# Swapping side chains in a nanobody against a group II intron maturase domain

The target is the group II intron maturase-specific domain from Williamwhitmania taraxaci.

Target sequence: MFAYTHYEHKVITNTNTNDMVAAIKAKLWQWQLKRKKKQADSLQQSTNLQHYVLMHKGTLRVMSARRIRNMRKKGILDKSFGWLRLNEIALYKTK

Starting nanobody, numbered sequentially: QVQLQESGGGLVQAGGSLRLSCAASGNIADFLRLGWYRQAPGKERELVASINAVGNTNYADSVKGRFTISRDNAKNTVYLQMNSLKPEDTAVYYCAARRPPDILSSGVSLGDYDYWGQGTQVTVSS

The two are predicted to dock like this:
Amino acid sequence: MFAYTHYEHKVITNTNTNDMVAAIKAKLWQWQLKRKKKQADSLQQSTNLQHYVLMHKGTLRVMSARRIRNMRKKGILDKSFGWLRLNEIALYKTK
Amino acid sequence: QVQLQESGGGLVQAGGSLRLSCAASGNIADFLRLGWYRQAPGKERELVASINAVGNTNYADSVKGRFTISRDNAKNTVYLQMNSLKPEDTAVYYCAARRPPDILSSGVSLGDYDYWGQGTQVTVSS
């Protein structure tokens, strides 16, 4: 009985685990994005500089417009990078 | 994975209005850029309208001034308000979404969409 019960539980658990992992990932992404937007707004209030939420090295990050310009000047960003590209990749922009 | 579900299509008389909705769900739905494409019988699929994550919009010339794309971030839903409809607007309308690229990624690909809906029929009678 152990092997039969274990096998059925494992199969059912693997299927439910994949669905549960996807749901947890979606919830985590939503929470991370909301947190980063709030962080960006707080930073704009304290610095009076525009901030963006975007992907950087596979991670969701808050970056000021000044930092992005400095990255461009240092050659870290592609030479064709401009404000049109920034508007296409940004997930949030403060006022 | 991301799921896209369109609604709001149907039959309408010329000069009428319809509002299409596309709800996005899944692990990165809040991050997505959304657009509407359409395909009439025997024609290639064409861009109708798109909206990026910061709210900038783009419209096909044939729909400018008549169609409005908007986004409800709280519901992860994009809308296409279609006014002054014409028979040539008759098509299957598809919602499409793309993942956000990394700031370090090179290249610009404005038409690359990762996820597509099933489509909703819009028919405009004379």
């Amino acid at each position: 009985m152990f092997a039969y019960t274990h096998y059925e539980h494992k199969v059912i658990t693997n299927t439910n685990t994949n669905d549960m992992v996807a749901a947890i990932k979606a919830k985590l992404w939503q929470w991370q994005l909301k947190r980063k937007k709030k962080q960006a707004d707080s930073l704009q209030q304290s610095t009076n500089l525009q901030h963006y939420v975007l992907m950087h090295k596979g991670t969701l990050r808050v970056m000021s417009a000044r930092r992005i310009r400095n990255m461009r000047k240092k050659g870290i960003l592609d030479k064709s990078f401009g404000w049109l590209r920034l508007n296409e990749i940004a997930l949030y922009k403060t006022k | 994975q991301v799921q896209l579900q369109e609604s709001g299509g149907g039959l309408v008389q010329a000069g009428g209005s319809l509002r299409l909705s596309c709800a996005a769900s899944g692990n990165i739905a809040d991050f997505l850029r959304l657009g509407w494409y359409r395909q009439a019988p025997g024609k290639e699929r064409e861009l109708v309208a798109s909206i990026n994550a910061v709210g900038n919009t783009n419209y096909a010339d044939s729909v400018k001034g008549r169609f409005t794309i908007s986004r409800d971030n709280a519901k992860n839903t994009v809308y296409l308000q279609m006014n002054s409809l014409k028979p040539e607007d008759t098509a299957v309308y598809y919602c499409a979404a793309r993942r956000p690229p990394d700031i370090l990624s090179s290249g610009v690909s404005l038409g690359d969409y990762d996820y597509w809906g099933q489509g909703t029929q819009v028919t405009v009678s004379s």

All structures and outcomes here are computer predictions, with no laboratory measurement behind them.

## Trial 1: R33I + D102R + L104M

Q: The nanobody's Arg33 (CDR1) grazes target Glu88. In CDR3, Asp102 hydrogen-bonds to the backbone of target Lys57 and Gly58, and Leu104 rests on target His56 and Lys57. What do these swaps do?

A: The modelled interface deteriorates sharply, so the starting design remains the template. No reliable pose emerges, though arginine plausibly suits the backbone beside target Lys57 poorly.

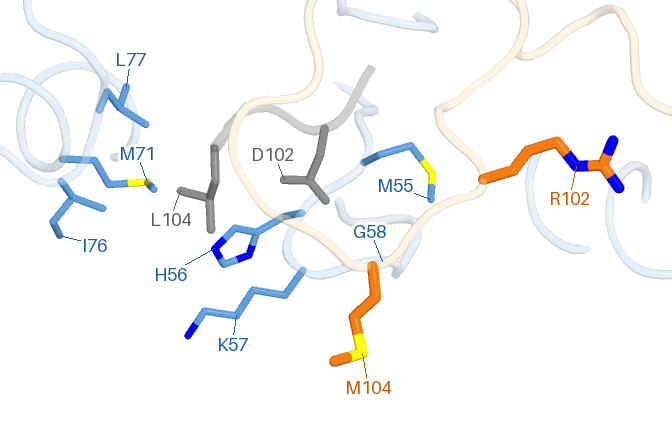
L104M and D102R overlaid on the earlier pose near target His56, Lys57 and Gly58, with old side chains gray, new ones orange and target residues blue. Only one of the repeated predictions is pictured each time, with dashes for its possible hydrogen bonds; only those that persist from model to model count as bonds in the text.

## Trial 2: N27Y + F31L + V54L

Q: In CDR1, Asn27 touches target Ala26, and Phe31 meets target Trp29, Leu33, Leu60 and Leu91. Val54 (CDR2) lies on target Ala90, Tyr92 and Lys93. How does the variant fare?

A: It outperforms in silico and becomes the template. Tyr27 adds target Lys25, and the nanobody's Leu54 reaches target Asn87 but leaves Lys93. Their larger surfaces may offset Leu31 keeping only target Trp29 and Leu33.

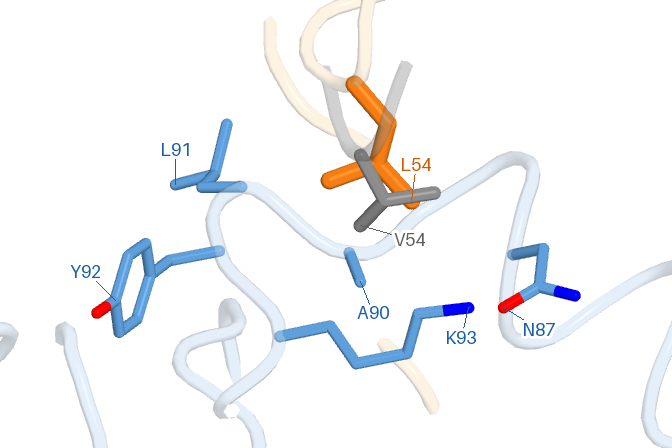
V54L beside target Asn87, Ala90 and Tyr92.

## Trial 3: L31K + L54R + G107A

Q: The nanobody's Leu31 touches target Trp29 and Leu33, its Leu54 covers target Asn87, Ala90 and Tyr92, and Gly107 (CDR3) has no lasting contact. What follows?

A: Binding is predicted to weaken greatly, and the template stays. Arg54 hydrogen-bonds to target Asn87 but leaves Tyr92, while Lys31 sits near target Lys37. Like-charge repulsion may contribute.

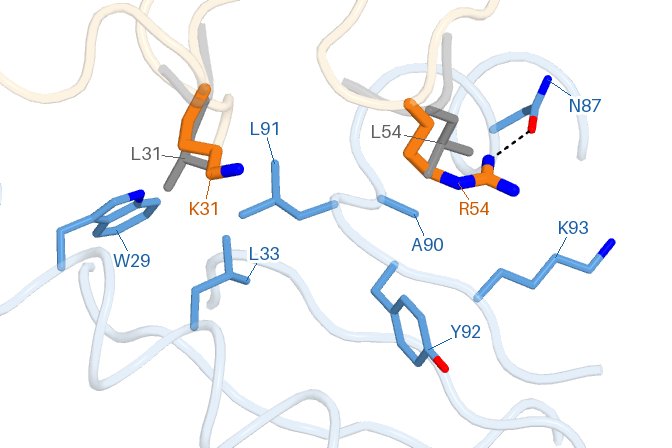
L54R and L31K near target Trp29, Leu33, Asn87 and Tyr92.

## Trial 4: I103F + S106V + V108A

Q: Ile103 (CDR3) nestles among target Leu54, His56, Ile68, Leu77, Phe81 and Ile89, its backbone bonded to that of target Met55. Ser106 touches target Asp78, and Val108 skims target Arg85. What is the effect?

A: The variant performs about the same in silico and is not adopted. Phe103 keeps the backbone bond and trades target Ile68, Phe81 and Ile89 for Met63 and Met71, suggesting a pocket that accepts another hydrophobic shape.

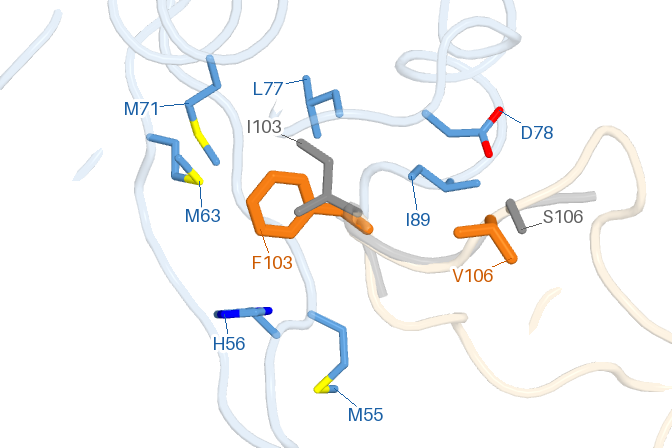
I103F and S106V near target Met63, Met71 and Asp78.

## Trial 5: I28V + L104I + S106L

Q: Ile28 (CDR1) leans on target Trp29, Leu104 on target His56 and Lys57, and Ser106 on target Asp78. What comes of these swaps?

A: The modelled interface deteriorates, leaving the template unchanged. Val28 loses target Trp29, Ile104 loses target His56, and Leu106 only brushes target Asp78. Shortening or rebranching a side chain probably loosens the fit.

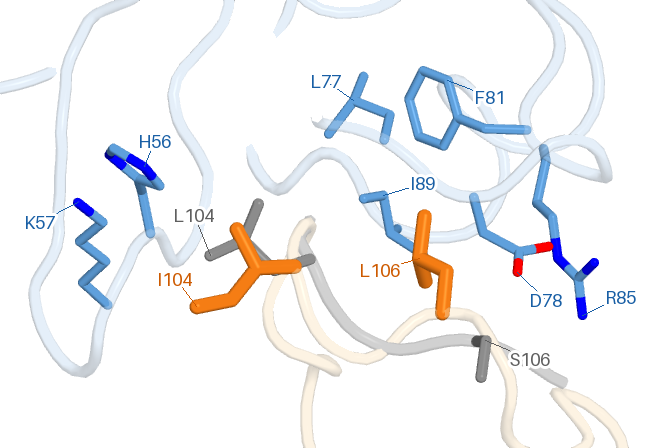
L104I and S106L near target His56, Lys57 and Asp78.

## Trial 6: Y27N + I28L + D30G + L54A

Q: Tyr27 touches target Lys25 and Ala26, Ile28 meets target Trp29, and Asp30 (CDR1) hydrogen-bonds to target Gln30. The nanobody's Leu54 covers target Asn87, Ala90 and Tyr92. What is predicted?

A: The variant is predicted to bind more weakly and is dropped. Leu28 and Ala54 hold no lasting contacts, and Asn27 and Gly30 make only glancing ones. Lost packing is the likely cost.

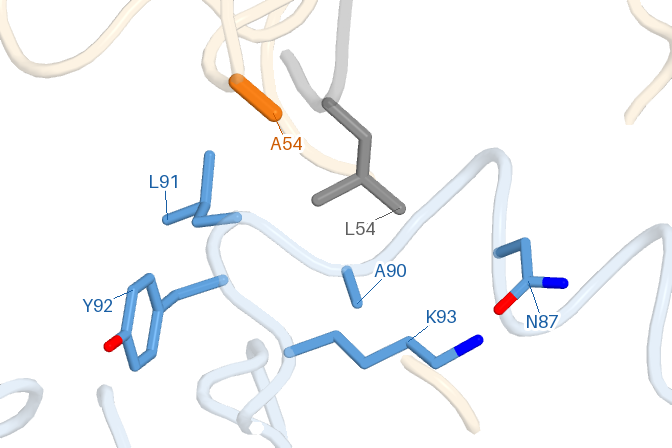
L54A beside target Asn87, Ala90 and Tyr92.

## Trial 7: R33K + D102N + L104V

Q: Arg33 now forms a salt bridge with target Glu88. Asp102 bonds to the backbone of target Lys57 and Gly58, and Leu104 touches target His56 and Lys57. How do chemically similar replacements perform?

A: They underperform in silico by a wide margin, so the template stands. Asn102 keeps the backbone bonds, but Lys33 loses the salt bridge and Val104 leaves target His56 and Lys57. Reach and shape seem to matter alongside chemical class.

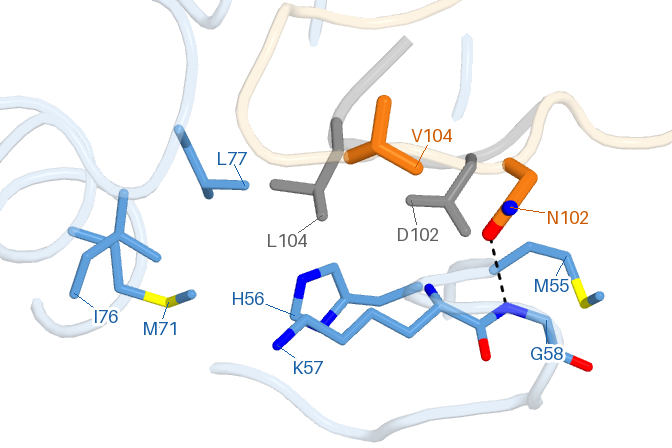
D102N and L104V near target His56, Lys57 and Gly58.

## Trial 8: L31G + L54E + D102F

Q: The nanobody's Leu31 meets target Trp29 and Leu33, its Leu54 covers target Asn87, Ala90 and Tyr92, and Asp102 bonds to the target's Lys57–Gly58 backbone. What happens?

A: The swaps are predicted to weaken binding severely and are discarded. Without a dependable pose the cause is uncertain, although a phenylalanine side chain cannot make aspartate's hydrogen bonds.

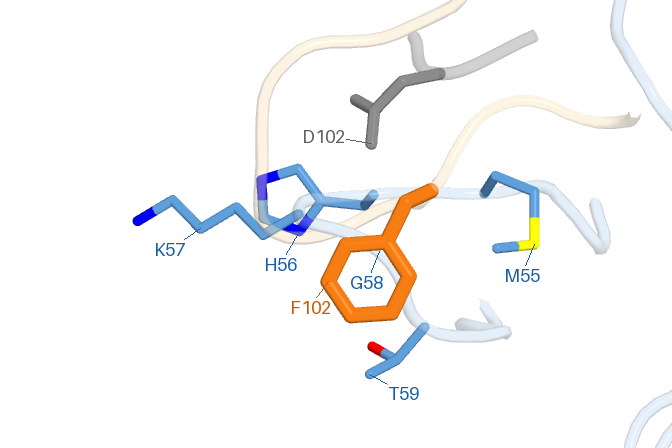
D102F overlaid on the earlier pose near target His56, Lys57 and Gly58.

## Trial 9: G26Y + P101V + S106G

Q: Gly26 (CDR1) skims target Ala26, Pro101 (CDR3) rests on target Ile89, and Ser106 touches target Asp78. How does the interface respond?

A: The modelled interface improves, making this the template. Tyr26 lies against target Ala22, and the nanobody's Leu110 gains target Ile89, while Val101 and Gly106 touch only lightly. The ring may cover exposed helix, and CDR3 may settle more freely.

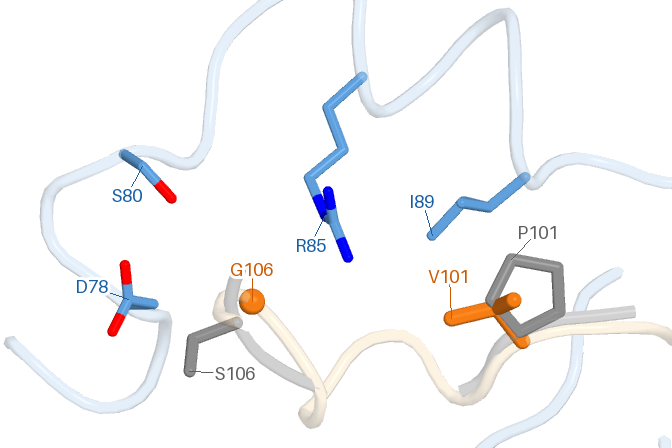
S106G and P101V near target Asp78, Arg85 and Ile89.

## Trial 10: L31M + V101D + I103L

Q: Leu31 now has no lasting contact, Val101 grazes target Met55, Arg85 and Ile89, and Ile103 fills the pocket around target Leu77. What results?

A: The variant underperforms in silico and is set aside. Asp101 forms a salt bridge with target Arg85, and Leu103 stays in the pocket. However, Val108's backbone bond to target Arg85 and Leu110's contact with target Ile89 disappear, perhaps outweighing the new charge pair.

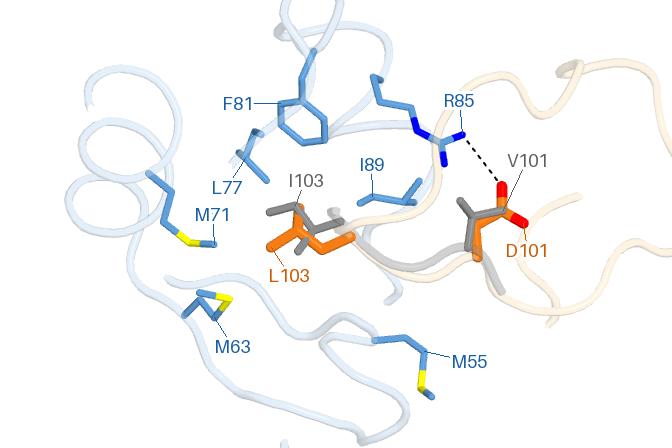
I103L and V101D near target Leu77, Arg85 and Ile89.

## Trial 11: A53V + I103P + L104F + G106Y

Q: Ala53 (CDR2) touches target Leu91, and Ile103 fills the pocket while bonding to target Met55. Leu104 meets target His56 and Lys57, and Gly106 skims target Asp78, Ser80 and Arg85. What changes?

A: Predicted binding becomes far weaker, and the template is retained. The pose shifts, Phe104 takes over the pocket, and Arg33's salt bridge breaks. Pro103 has no backbone NH and loses the bond to target Met55, which may unseat the loop.

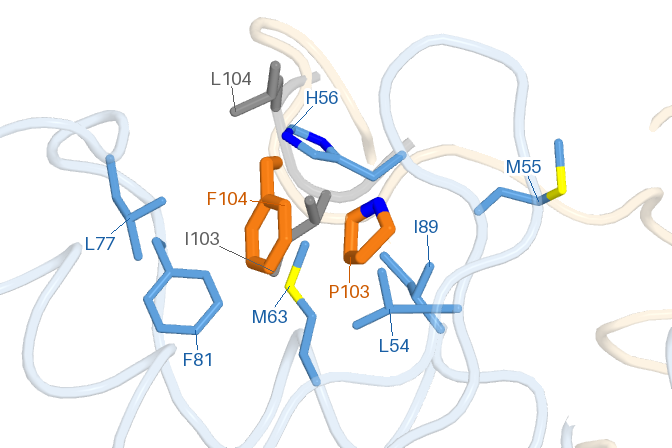
I103P and L104F near target Met55, Leu77 and Phe81.

## Trial 12: N52Y + N56F + V101Y

Q: In CDR2, Asn52 hydrogen-bonds to target Glu88 and the Asn87 backbone, while Asn56 brushes target Asn87. Val101 grazes target Met55, Arg85 and Ile89. How do aromatic rings fare here?

A: The modelled interface deteriorates, so none is kept. Tyr52, Phe56 and Tyr101 touch target Glu88, Asn87 and Ile89 respectively, but Asn52's bonds and Arg33's salt bridge vanish. Packing apparently cannot replace this polar network.

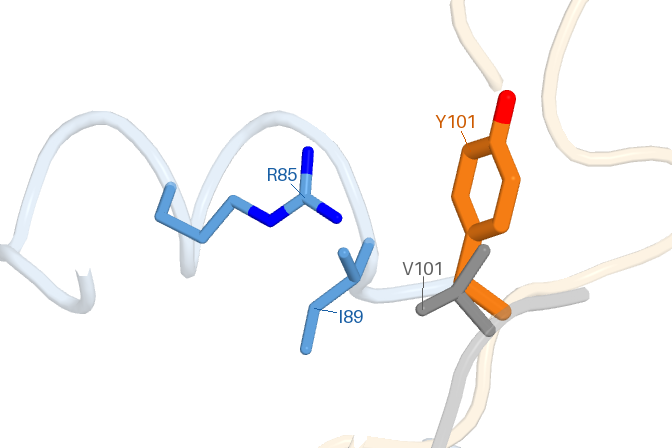
V101Y beside target Arg85 and Ile89.

## Trial 13: L31F + R33M + N56D + L104M

Q: Leu31 has no steady partner, Arg33 pairs with target Glu88, Asn56 brushes target Asn87, and Leu104 meets target His56 and Lys57. What is the outcome?

A: Binding is predicted to weaken, and the template holds. In a shifted pose, Asp56 pairs with target Lys37, Met33 meets target Leu91, and Met104 trades target Lys57 for Ile76. Losing both Arg33's and Asn52's bonds to target Glu88 probably hurts.

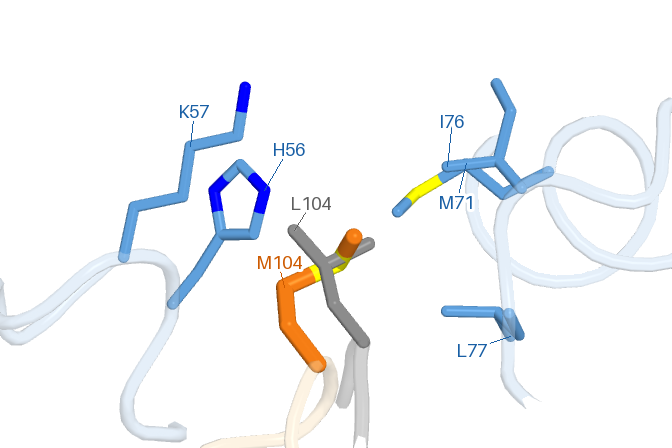
L104M near target His56, Lys57 and Ile76.

## Trial 14: Y27N + L31F + L54E + V101P

Q: Tyr27 now touches target Ala26 and Trp29, Leu31 lacks a partner, and Val101 skims target Met55, Arg85 and Ile89. The nanobody's Leu54 covers target Asn87, Ala90, Tyr92 and Lys93. What do the swaps bring?

A: The variant underperforms heavily in silico and is not kept. The pose moves, Asn27 loses target Trp29, and Glu54 abandons leucine's patch for a salt bridge with target Lys37. That pairing may draw CDR2 out of place.

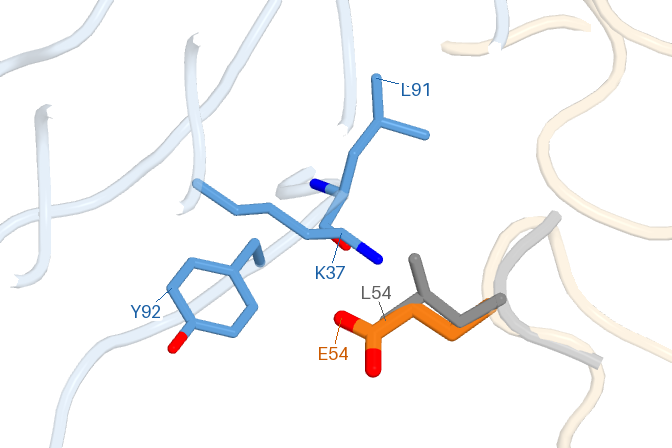
L54E near target Lys37, Leu91 and Tyr92, with the old binder overlaid on the new pose.

## Trial 15: L54Y + V101L + I103Y

Q: The nanobody's Leu54 covers the patch around target Tyr92, Val101 grazes target Met55, Arg85 and Ile89, and Ile103 fills the pocket. What do larger side chains do?

A: The modelled interface deteriorates greatly, and the template is unchanged. Tyr54 keeps leucine's partners, and Tyr103 sits much as Phe103 did in trial 4, so contacts explain little. Burying a hydroxyl in the hydrophobic pocket is one possible cost.

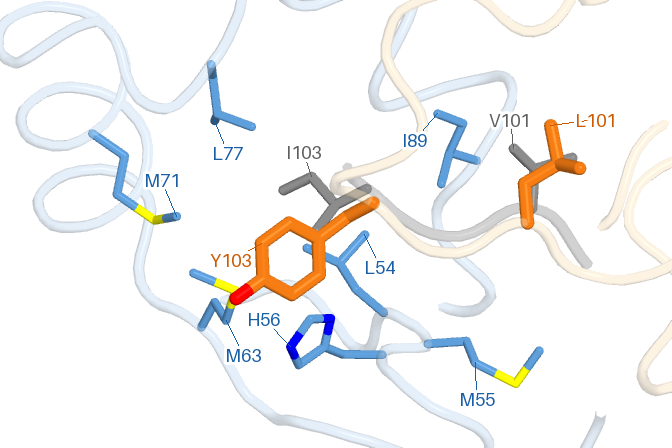
I103Y and V101L near target Met55, Met63, Met71 and Ile89.

## Trial 16: A29D + D30N + S105D + G111D

Q: Ala29 (CDR1) and Gly111 (CDR3) have no lasting contacts. Asp30 hydrogen-bonds to target Gln30, and the backbone of Ser105 (CDR3) bonds to target Arg85. How does this set perform?

A: It is predicted to bind more tightly and becomes the template. Asn30 bonds to the backbone of target Ala26 and rests on Trp29, while Tyr27 gains target Gln30. The new aspartates form no salt bridges but may complement the positively charged target.

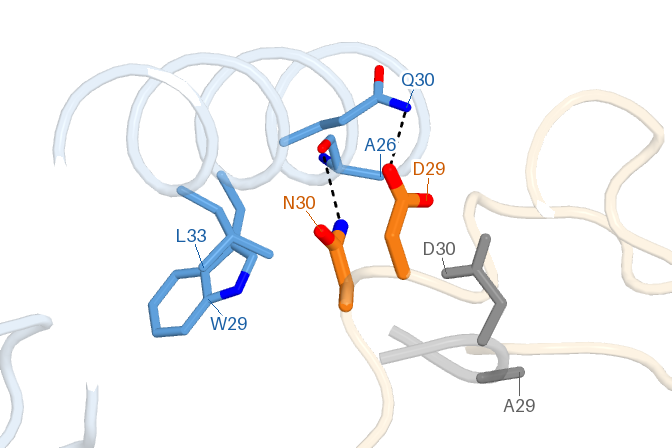
D30N and A29D near target Ala26, Trp29 and Gln30, with the old binder overlaid on the new pose.

## The resulting design

The overall best combines the swaps of trials 2, 9 and 16. It far outperforms the start in silico, with a confidently modelled interface.

Final sequence: QVQLQESGGGLVQAGGSLRLSCAASYYIDNLLRLGWYRQAPGKERELVASINALGNTNYADSVKGRFTISRDNAKNTVYLQMNSLKPEDTAVYYCAARRPVDILDGGVSLDDYDYWGQGTQVTVSS

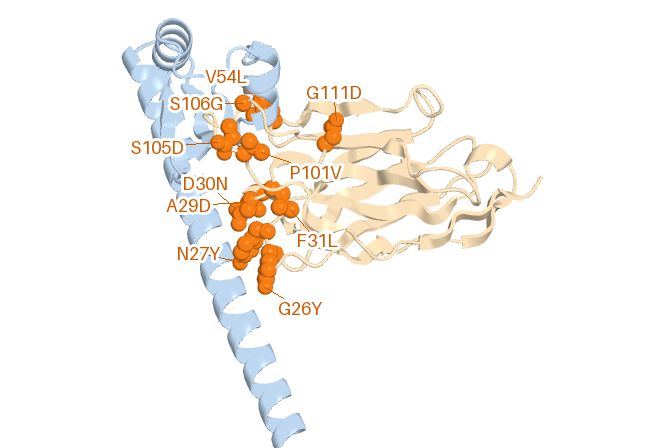
The whole final complex, with the target pale blue, the binder pale orange and side chains that differ from the start as orange spheres.

## What this target wants

Because swaps came in groups, each position's preference is an inference. In CDR3, the predictions favor a hydrophobic residue at 103, isoleucine or perhaps phenylalanine, filling the pocket around target Leu77 and bonding through its backbone to target Met55. They favor flanking it with Asp102 and Leu104 against the target's His56–Gly58 stretch, with backbone bonds to target Arg85 further along the loop.

Elsewhere, they favor Arg33 and Asn52 bonding to target Glu88, and a mid-sized hydrophobic residue such as leucine at 54. Tyrosines at 26 and 27, together with Asn30, suit the target helix spanning Ala22 to Gln30.

The predictions disfavor proline or tyrosine at 103, charged or tiny residues at 54, and replacing the residues at 33, 102 or 104, even with close relatives. They also disfavor new salt bridges gained at the expense of existing packing and hydrogen bonds.